# Shaping a minibinder against a GIY-YIG nuclease family protein

The starting design is an 87-residue minibinder that meets its target, a GIY-YIG nuclease family protein, with two strands, their adjoining loops and a helix.

Starting binder: SSDEVVVLTKRLKFPSSSDLYYIAVAYDGDDFDNEEVRNRLKKQMKEKVKMIIKQDNLDVSEEELQRFDDEIDELFEEKLRKYRAER

Target: MKVKNWEGWEPEWLKLVDHYQSAPAVPGVYIICADRAITRAVGIDDNGILTVGESDNLKRRLADFVRCARTNGATGHMAGWRFSFASFEKMFPLDTLYVSWCPTVDKATAYTKEGEMLGLYLADHYELPPLNYKFNWSPQEQ

Folding the sequences together gives this model.
Amino acid sequence: MKVKNWEGWEPEWLKLVDHYQSAPAVPGVYIICADRAITRAVGIDDNGILTVGESDNLKRRLADFVRCARTNGATGHMAGWRFSFASFEKMFPLDTLYVSWCPTVDKATAYTKEGEMLGLYLADHYELPPLNYKFNWSPQEQ
Amino acid sequence: SSDEVVVLTKRLKFPSSSDLYYIAVAYDGDDFDNEEVRNRLKKQMKEKVKMIIKQDNLDVSEEELQRFDDEIDELFEEKLRKYRAER
Repeated sequence: MKVKNWEGWEPEWLKLVDHYQSAPAVPGVYIICADRAITRAVGIDDNGILTVGESDNLKRRLADFVRCARTNGATGHMAGWRFSFASFEKMFPLDTLYVSWCPTVDKATAYTKEGEMLGLYLADHYELPPLNYKFNWSPQEQ
Repeated sequence: SSDEVVVLTKRLKFPSSSDLYYIAVAYDGDDFDNEEVRNRLKKQMKEKVKMIIKQDNLDVSEEELQRFDDEIDELFEEKLRKYRAER
């Protein structure tokens, strides 16, 4: 994975369904990727990144992700994400996905890191990861 | 090669929101010349538009919904032209 968004962070890729409960209950960013490359409008994403996200609680967010993917579960932001993922289930079965996360000191830092990672992705492919359905990120200038 | 997975994304701008929205479908790259596959993918994209509207409580008229449907049809026509031009 060539993600140029964080000094010293080299992602450890863990099988999502086996490890999502090991995530800490703290703020942070996460990446979920497929086990295969994805052809995009511009270029090929060799890392198969399906989504980049942030949360004030990584453990809860990943549990919500897995629950939504397995069931018609939670509402809200994750409900919107679930609709996006469900259309991909045939191509990217849940049990083939990998996850990596990076804890941050607070949610504001996670938000900034998410934006930086999405910016790098946009620079390579000129579009968001497939399961990111909304983009309204802006850097904090103050 | 049947190993290629393609993700086709459509950017959406709703008049009632300042946010940019995105919808995407994934398919086997070798299947795109198949009309039944394209029709299924278009239907999936159109359903995702409706789900986003409901999830975020967006105020969208029936005329705007028809415009999004037309834009999705055009996206697939343009992608098909590019697909065939590469052959």

In the binder's first strand, Val5 and Val7 form backbone hydrogen bonds with target Thr39. Binder Leu20 and Tyr22, leading into and along the second strand, pair likewise with target Phe135 and Tyr133. Both strands cover a hydrophobic patch around target Phe88 and Met91, while the first helix reaches target Ser87, Tyr133 and Lys134.

All structures and binding effects here are computed, not measured. Each round is compared with the baseline, the best design up to that point.

## Round 1: Lys48Ala

Is it true that Lys48Ala would leave binding unaffected? No, predicted binding drops.

From the first helix, Lys48 hydrogen-bonds to target Ser87 and the backbone of Ser84, whereas alanine keeps no lasting contact. Binder Gln44 and Tyr22 pick up interactions, but Ala24 and Met51 lose their packing against target Phe88 and Phe83, respectively. Position 48 seems to need a longer, polar side chain, and lysine stays.

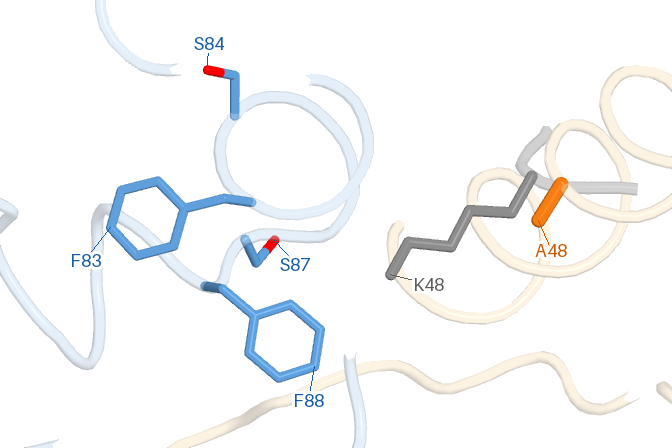
Lys48Ala near target Ser84 and Ser87, with the old side chain gray, the new one orange and target residues blue. Throughout, dashed lines are the polar contacts of just the one model drawn; the text follows the consensus of the predictions, so the two can differ.

## Round 2: Ile23Val

Would the Ile23Val variant bind better or worse than the baseline? Neither; the prediction is about the same.

Neither side chain at this second-strand position engages the target steadily, which may be why trimming a carbon matters little. The change is not kept.

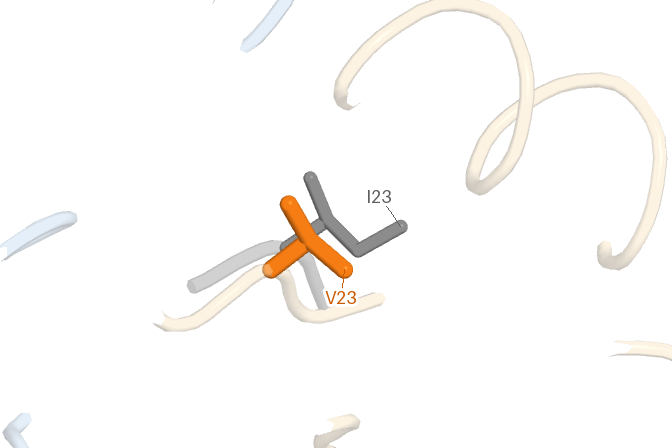
Ile23Val, with no target residue near enough to draw.

## Round 3: Asp28Asn

Does Asp28Asn improve complementarity at the interface? No, modelled binding is essentially unchanged.

On the second strand, both residues only graze target Met91. Removing the charge leaves a polar group with little to offer a methionine, and the baseline stands.

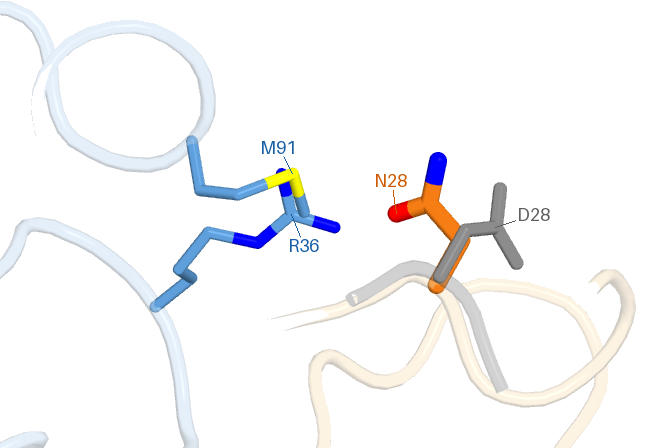
Asp28Asn beside target Arg36 and Met91.

## Round 4: Tyr22Arg

What is the verdict on Tyr22Arg: a help, a hindrance, or neither? A major hindrance to predicted binding.

Tyr22 rests against target Leu128 and Tyr133 while pairing with the latter's backbone. The variant cannot be placed reliably on the target, so its contacts are unknown. A flexible, charged chain is probably a poor substitute for an aromatic ring here, and tyrosine remains.

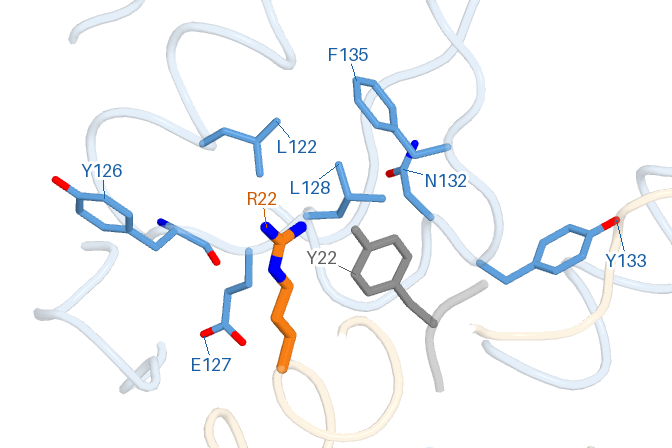
Tyr22Arg laid onto the earlier design's pose, among target Glu127, Leu128 and Tyr133.

## Round 5: Val7Leu + Ala26Met + Met51Tyr

Is binding diminished in the Val7Leu + Ala26Met + Met51Tyr variant? Yes, it is predicted to be greatly diminished.

Val7 nestles among target Ile38, Arg40, Phe88 and Pro130. Binder Ala26 meets target Phe88 and Met91, and Met51, on the helix, meets target Phe83. All the replacements are larger, and no dependable bound arrangement emerges. Crowding is plausible, though no single change can be blamed. None is kept.

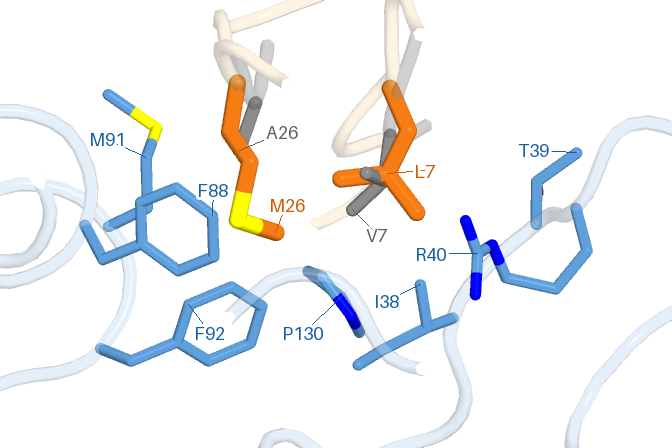
Val7Leu + Ala26Met with target Ile38, Phe88, Met91 and Pro130.

## Round 6: Val6Tyr

Does the Val6Tyr variant lose or gain affinity relative to the baseline? It loses a great deal of predicted affinity.

Both residues lie against target Thr39, so the contacts do not explain the loss. Valine's branched shape may help hold the first strand extended for backbone pairing. It stays in place.

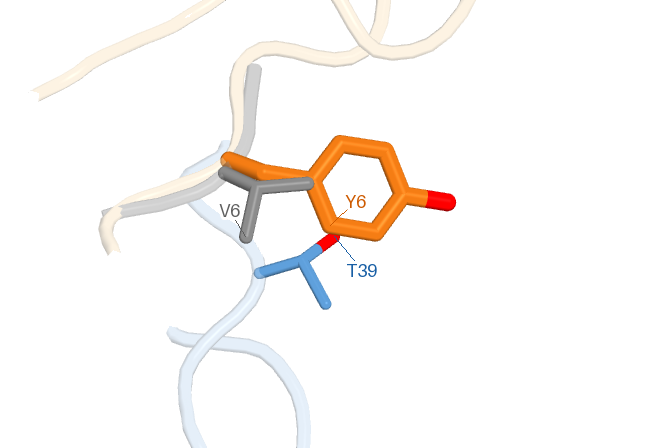
Val6Tyr next to target Thr39.

## Round 7: Ser2Thr + Glu4Phe + Asp19Ala

Is it true that Ser2Thr + Glu4Phe + Asp19Ala would leave binding unaffected? No, computed binding falls steeply.

All three sit in loops. Position 2 loses a faint touch on target Arg36, position 4 its hydrogen bond to target Thr39, and position 19 its salt bridge to target Lys134 and contact with Asn136. Binder Val6 also slips off Thr39. Lost polar interactions may be responsible, but this round cannot separate them. The set is dropped.

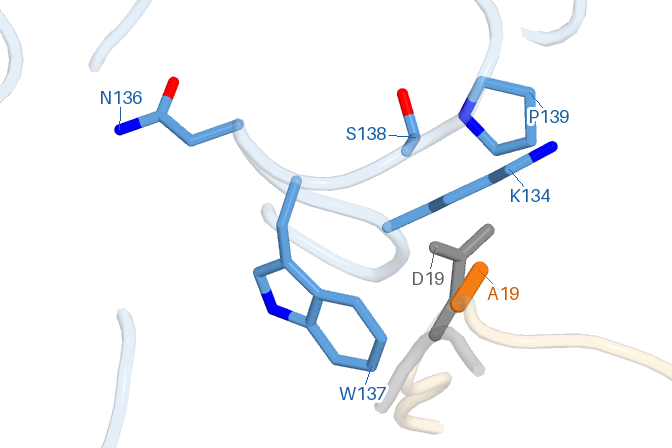
Asp19Ala near target Lys134 and Asn136.

## Round 8: Glu4Leu

Would the Glu4Leu variant bind better or worse than the baseline? Far worse, according to the prediction.

Glutamate accepts a hydrogen bond from target Thr39, while leucine's nonpolar side chain cannot and hardly reaches it. This isolates position 4 as sensitive and suggests that it contributes to the loss in round 7. The starting design is still the baseline.

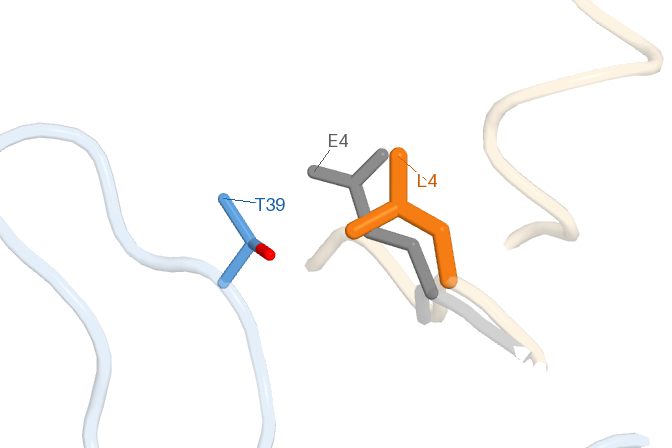
Glu4Leu beside target Thr39.

## Round 9: Thr9Ser + Ile23Val + Asp28Leu

Does Thr9Ser + Ile23Val + Asp28Leu improve complementarity? Yes, predicted binding improves.

Leu28 settles against target Met91, a hydrophobic partner that aspartate only brushes. On the first strand, Ser9 keeps the hydrogen bond to target Arg40 and touches Glu127 without bonding to it. Val23 has no steady target contact, and binder Val7 and Ala24 ease away from target Phe88. The new packing may help, but the gain belongs to the trio, which becomes the baseline.

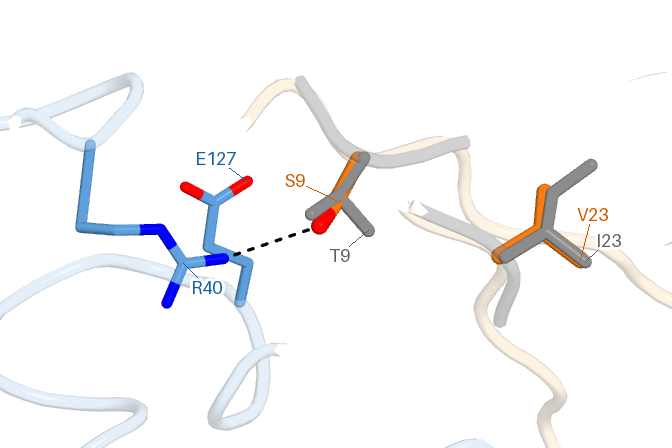
Thr9Ser + Ile23Val with target Arg40 and Glu127.

## Round 10: Asp19Ser + Leu20His + Leu28Met

Is Asp19Ser + Leu20His + Leu28Met a help, a hindrance, or neither? Neither, really, as modelled.

Ser19 still touches target Lys134 but gives up the salt bridge, which therefore looks dispensable in this combination. His20 retains the backbone bond to target Phe135, and Met28 maintains packing with target Met91. The baseline holds.

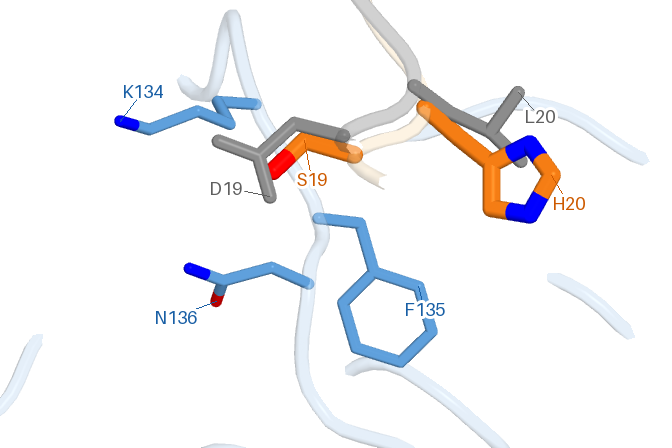
Asp19Ser + Leu20His along target Lys134, Phe135 and Asn136.

## Round 11: Ser9Thr + Leu20Ile + Tyr21Phe

Is binding diminished in the Ser9Thr + Leu20Ile + Tyr21Phe variant? Yes, it is expected to weaken.

Thr9 bonds to target Arg40 but no longer lies against Glu127. Ile20 preserves the backbone bond, Phe21 still covers target Tyr133 and Lys134, and binder Val7 regains target Phe88. These modest shifts give no clear explanation, and the changes are set aside.

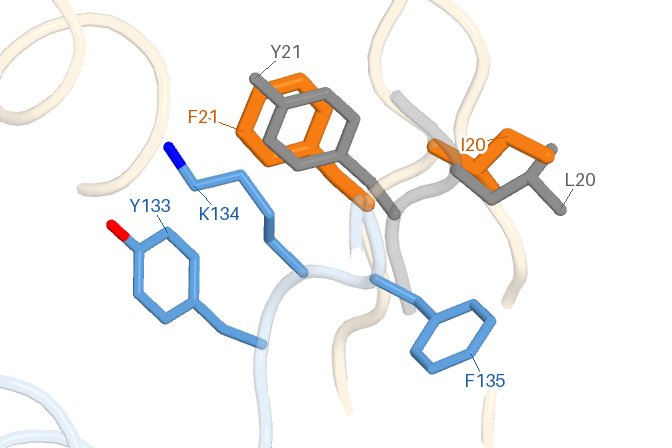
Leu20Ile + Tyr21Phe along target Tyr133, Lys134 and Phe135.

## Round 12: Tyr27Ile + Leu28Val + Ile52Trp

Does the Tyr27Ile + Leu28Val + Ile52Trp variant lose or gain affinity? It loses predicted affinity.

Positions 27 and 28 meet target Met91 much as before. On the helix, Trp52 reaches target Ser84 as well as Tyr133, and binder Glu47 and Gln55 gain contacts. However, binder Ser9 loses its hydrogen bond to target Arg40. Added contacts need not mean a better fit, though the cause here is unresolved. Nothing carries forward.

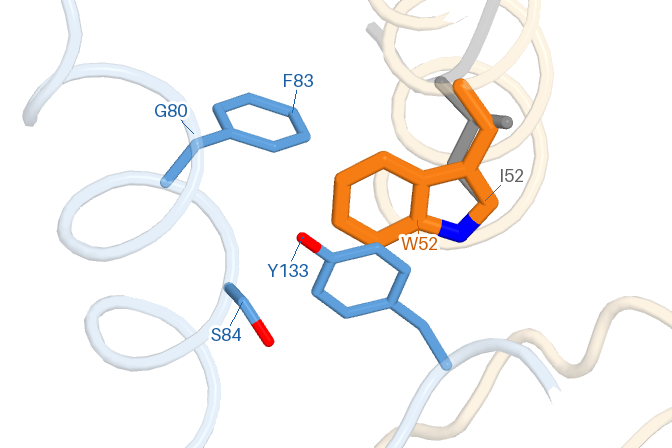
Ile52Trp among target Gly80, Phe83, Ser84 and Tyr133.

## Round 13: Ala24Ser + Leu28Asp + Arg67Glu

Is it true that Ala24Ser + Leu28Asp + Arg67Glu would leave binding unaffected? Yes, computed binding is essentially unaffected.

Ser24, on the second strand, makes firmer contact with target Pro130, while Asp28 largely lets go of target Met91. Position 67, on the second helix, has no steady target contact either way. The changes may offset one another, or Leu28 may matter less than its packing suggests. The baseline is retained.

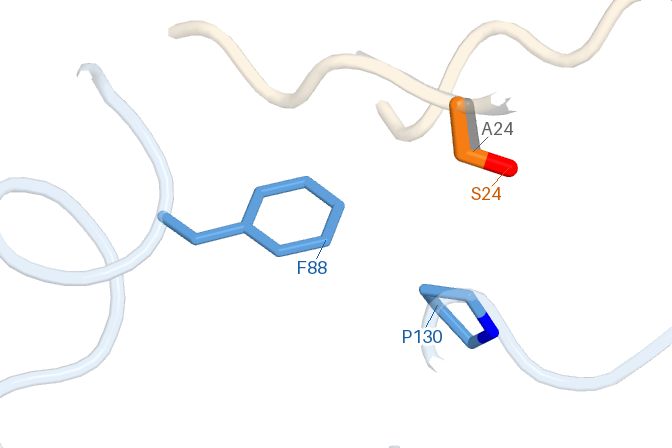
Ala24Ser near target Phe88 and Pro130.

## Round 14: Val25Asn

Would the Val25Asn variant bind better or worse than the baseline? It is predicted to bind much worse.

Val25 only skims target Phe88, yet the variant has no trustworthy placement on the target. Direct contact hardly accounts for this. Asparagine is polar and less suited to strands, so it may disturb the binder's own fold. Valine is kept.

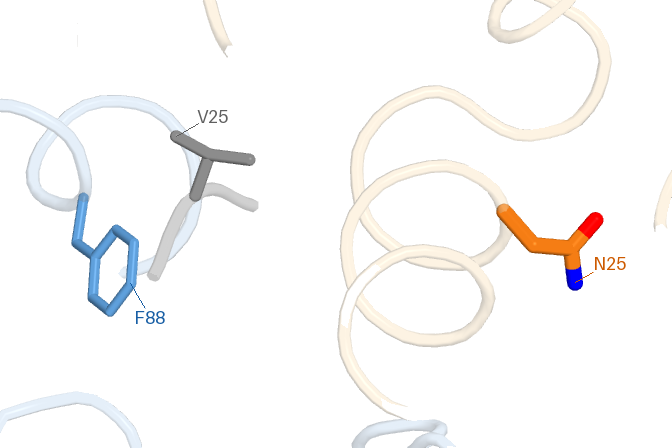
Val25Asn laid onto the earlier design's pose, near target Phe88.

## Round 15: Leu20Gln + Tyr22Trp + Gln55Arg

Does Leu20Gln + Tyr22Trp + Gln55Arg improve complementarity? No, predicted binding stays about level.

Gln20 and Trp22 keep their backbone bonds, and tryptophan lies against target Glu127 and Leu128 just as tyrosine does. Together with round 4, this suggests that position 22 favors an aromatic ring. On the helix, Arg55 adds packing with target Gly80 and Tyr133 and a hydrogen bond to the latter. The set is not adopted.

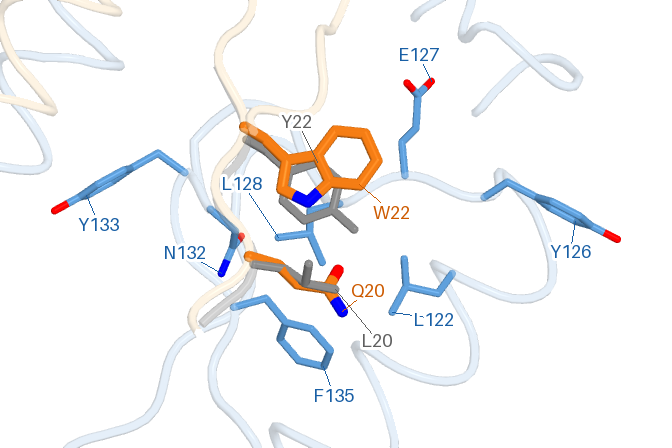
Tyr22Trp + Leu20Gln with target Glu127, Leu128, Tyr133 and Phe135.

## Round 16: Lys48Gln

What is the verdict on Lys48Gln: a help, a hindrance, or neither? A help to predicted binding.

In place of lysine's bond to target Ser87, glutamine hydrogen-bonds to target Arg82 and fits against Trp81, Arg82 and Phe85. A neutral amide plausibly suits an arginine neighbor better than a positive charge does. Binder Tyr22, Gln44 and Glu47 also gain contacts with target Arg82, Ala86 and Phe85, respectively. The first two gains appear with Lys48Ala too, so they alone seem insufficient. Glutamine is carried forward.

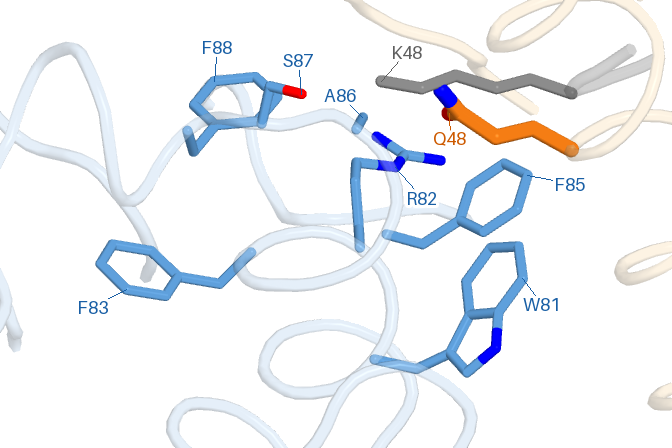
Lys48Gln among target Trp81, Arg82, Phe85 and Ser87.

## What this target wants from a binder

The best design carries Thr9Ser + Ile23Val + Asp28Leu + Lys48Gln. It is predicted to bind far better than the start, with a confidently modelled interface.

Final binder: SSDEVVVLSKRLKFPSSSDLYYVAVAYLGDDFDNEEVRNRLKKQMKEQVKMIIKQDNLDVSEEELQRFDDEIDELFEEKLRKYRAER

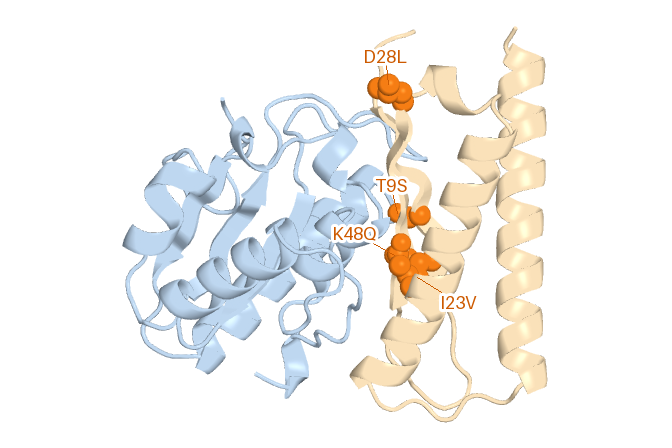
The final complex, with the target pale blue, the binder pale orange and side chains that differ from the start as orange spheres.

The predictions favor backbone pairing at two sites: binder Val5 and Val7 with target Thr39, and binder positions 20 and 22 with target Phe135 and Tyr133. Around these, they favor hydrogen-bonding glutamate at 4, valine at 6 and 25, and an aromatic ring at 22. Positions 19, 20 and 23 look more tolerant.

Compact side chains at binder 7 and 26 appear to suit the patch around target Phe88 and Met91. Serine at 9 and leucine at 28 belong to the favored combination, though neither is tested alone. On the helix, the clearest preference is glutamine at 48, while Ile52 and Asp56 hold target Tyr133 and Lys134.

The predictions argue against hydrophobic replacements at binder position 4, tyrosine at 6, arginine at 22, asparagine at 25, alanine at 48, and enlarging 7, 26 and 51 together.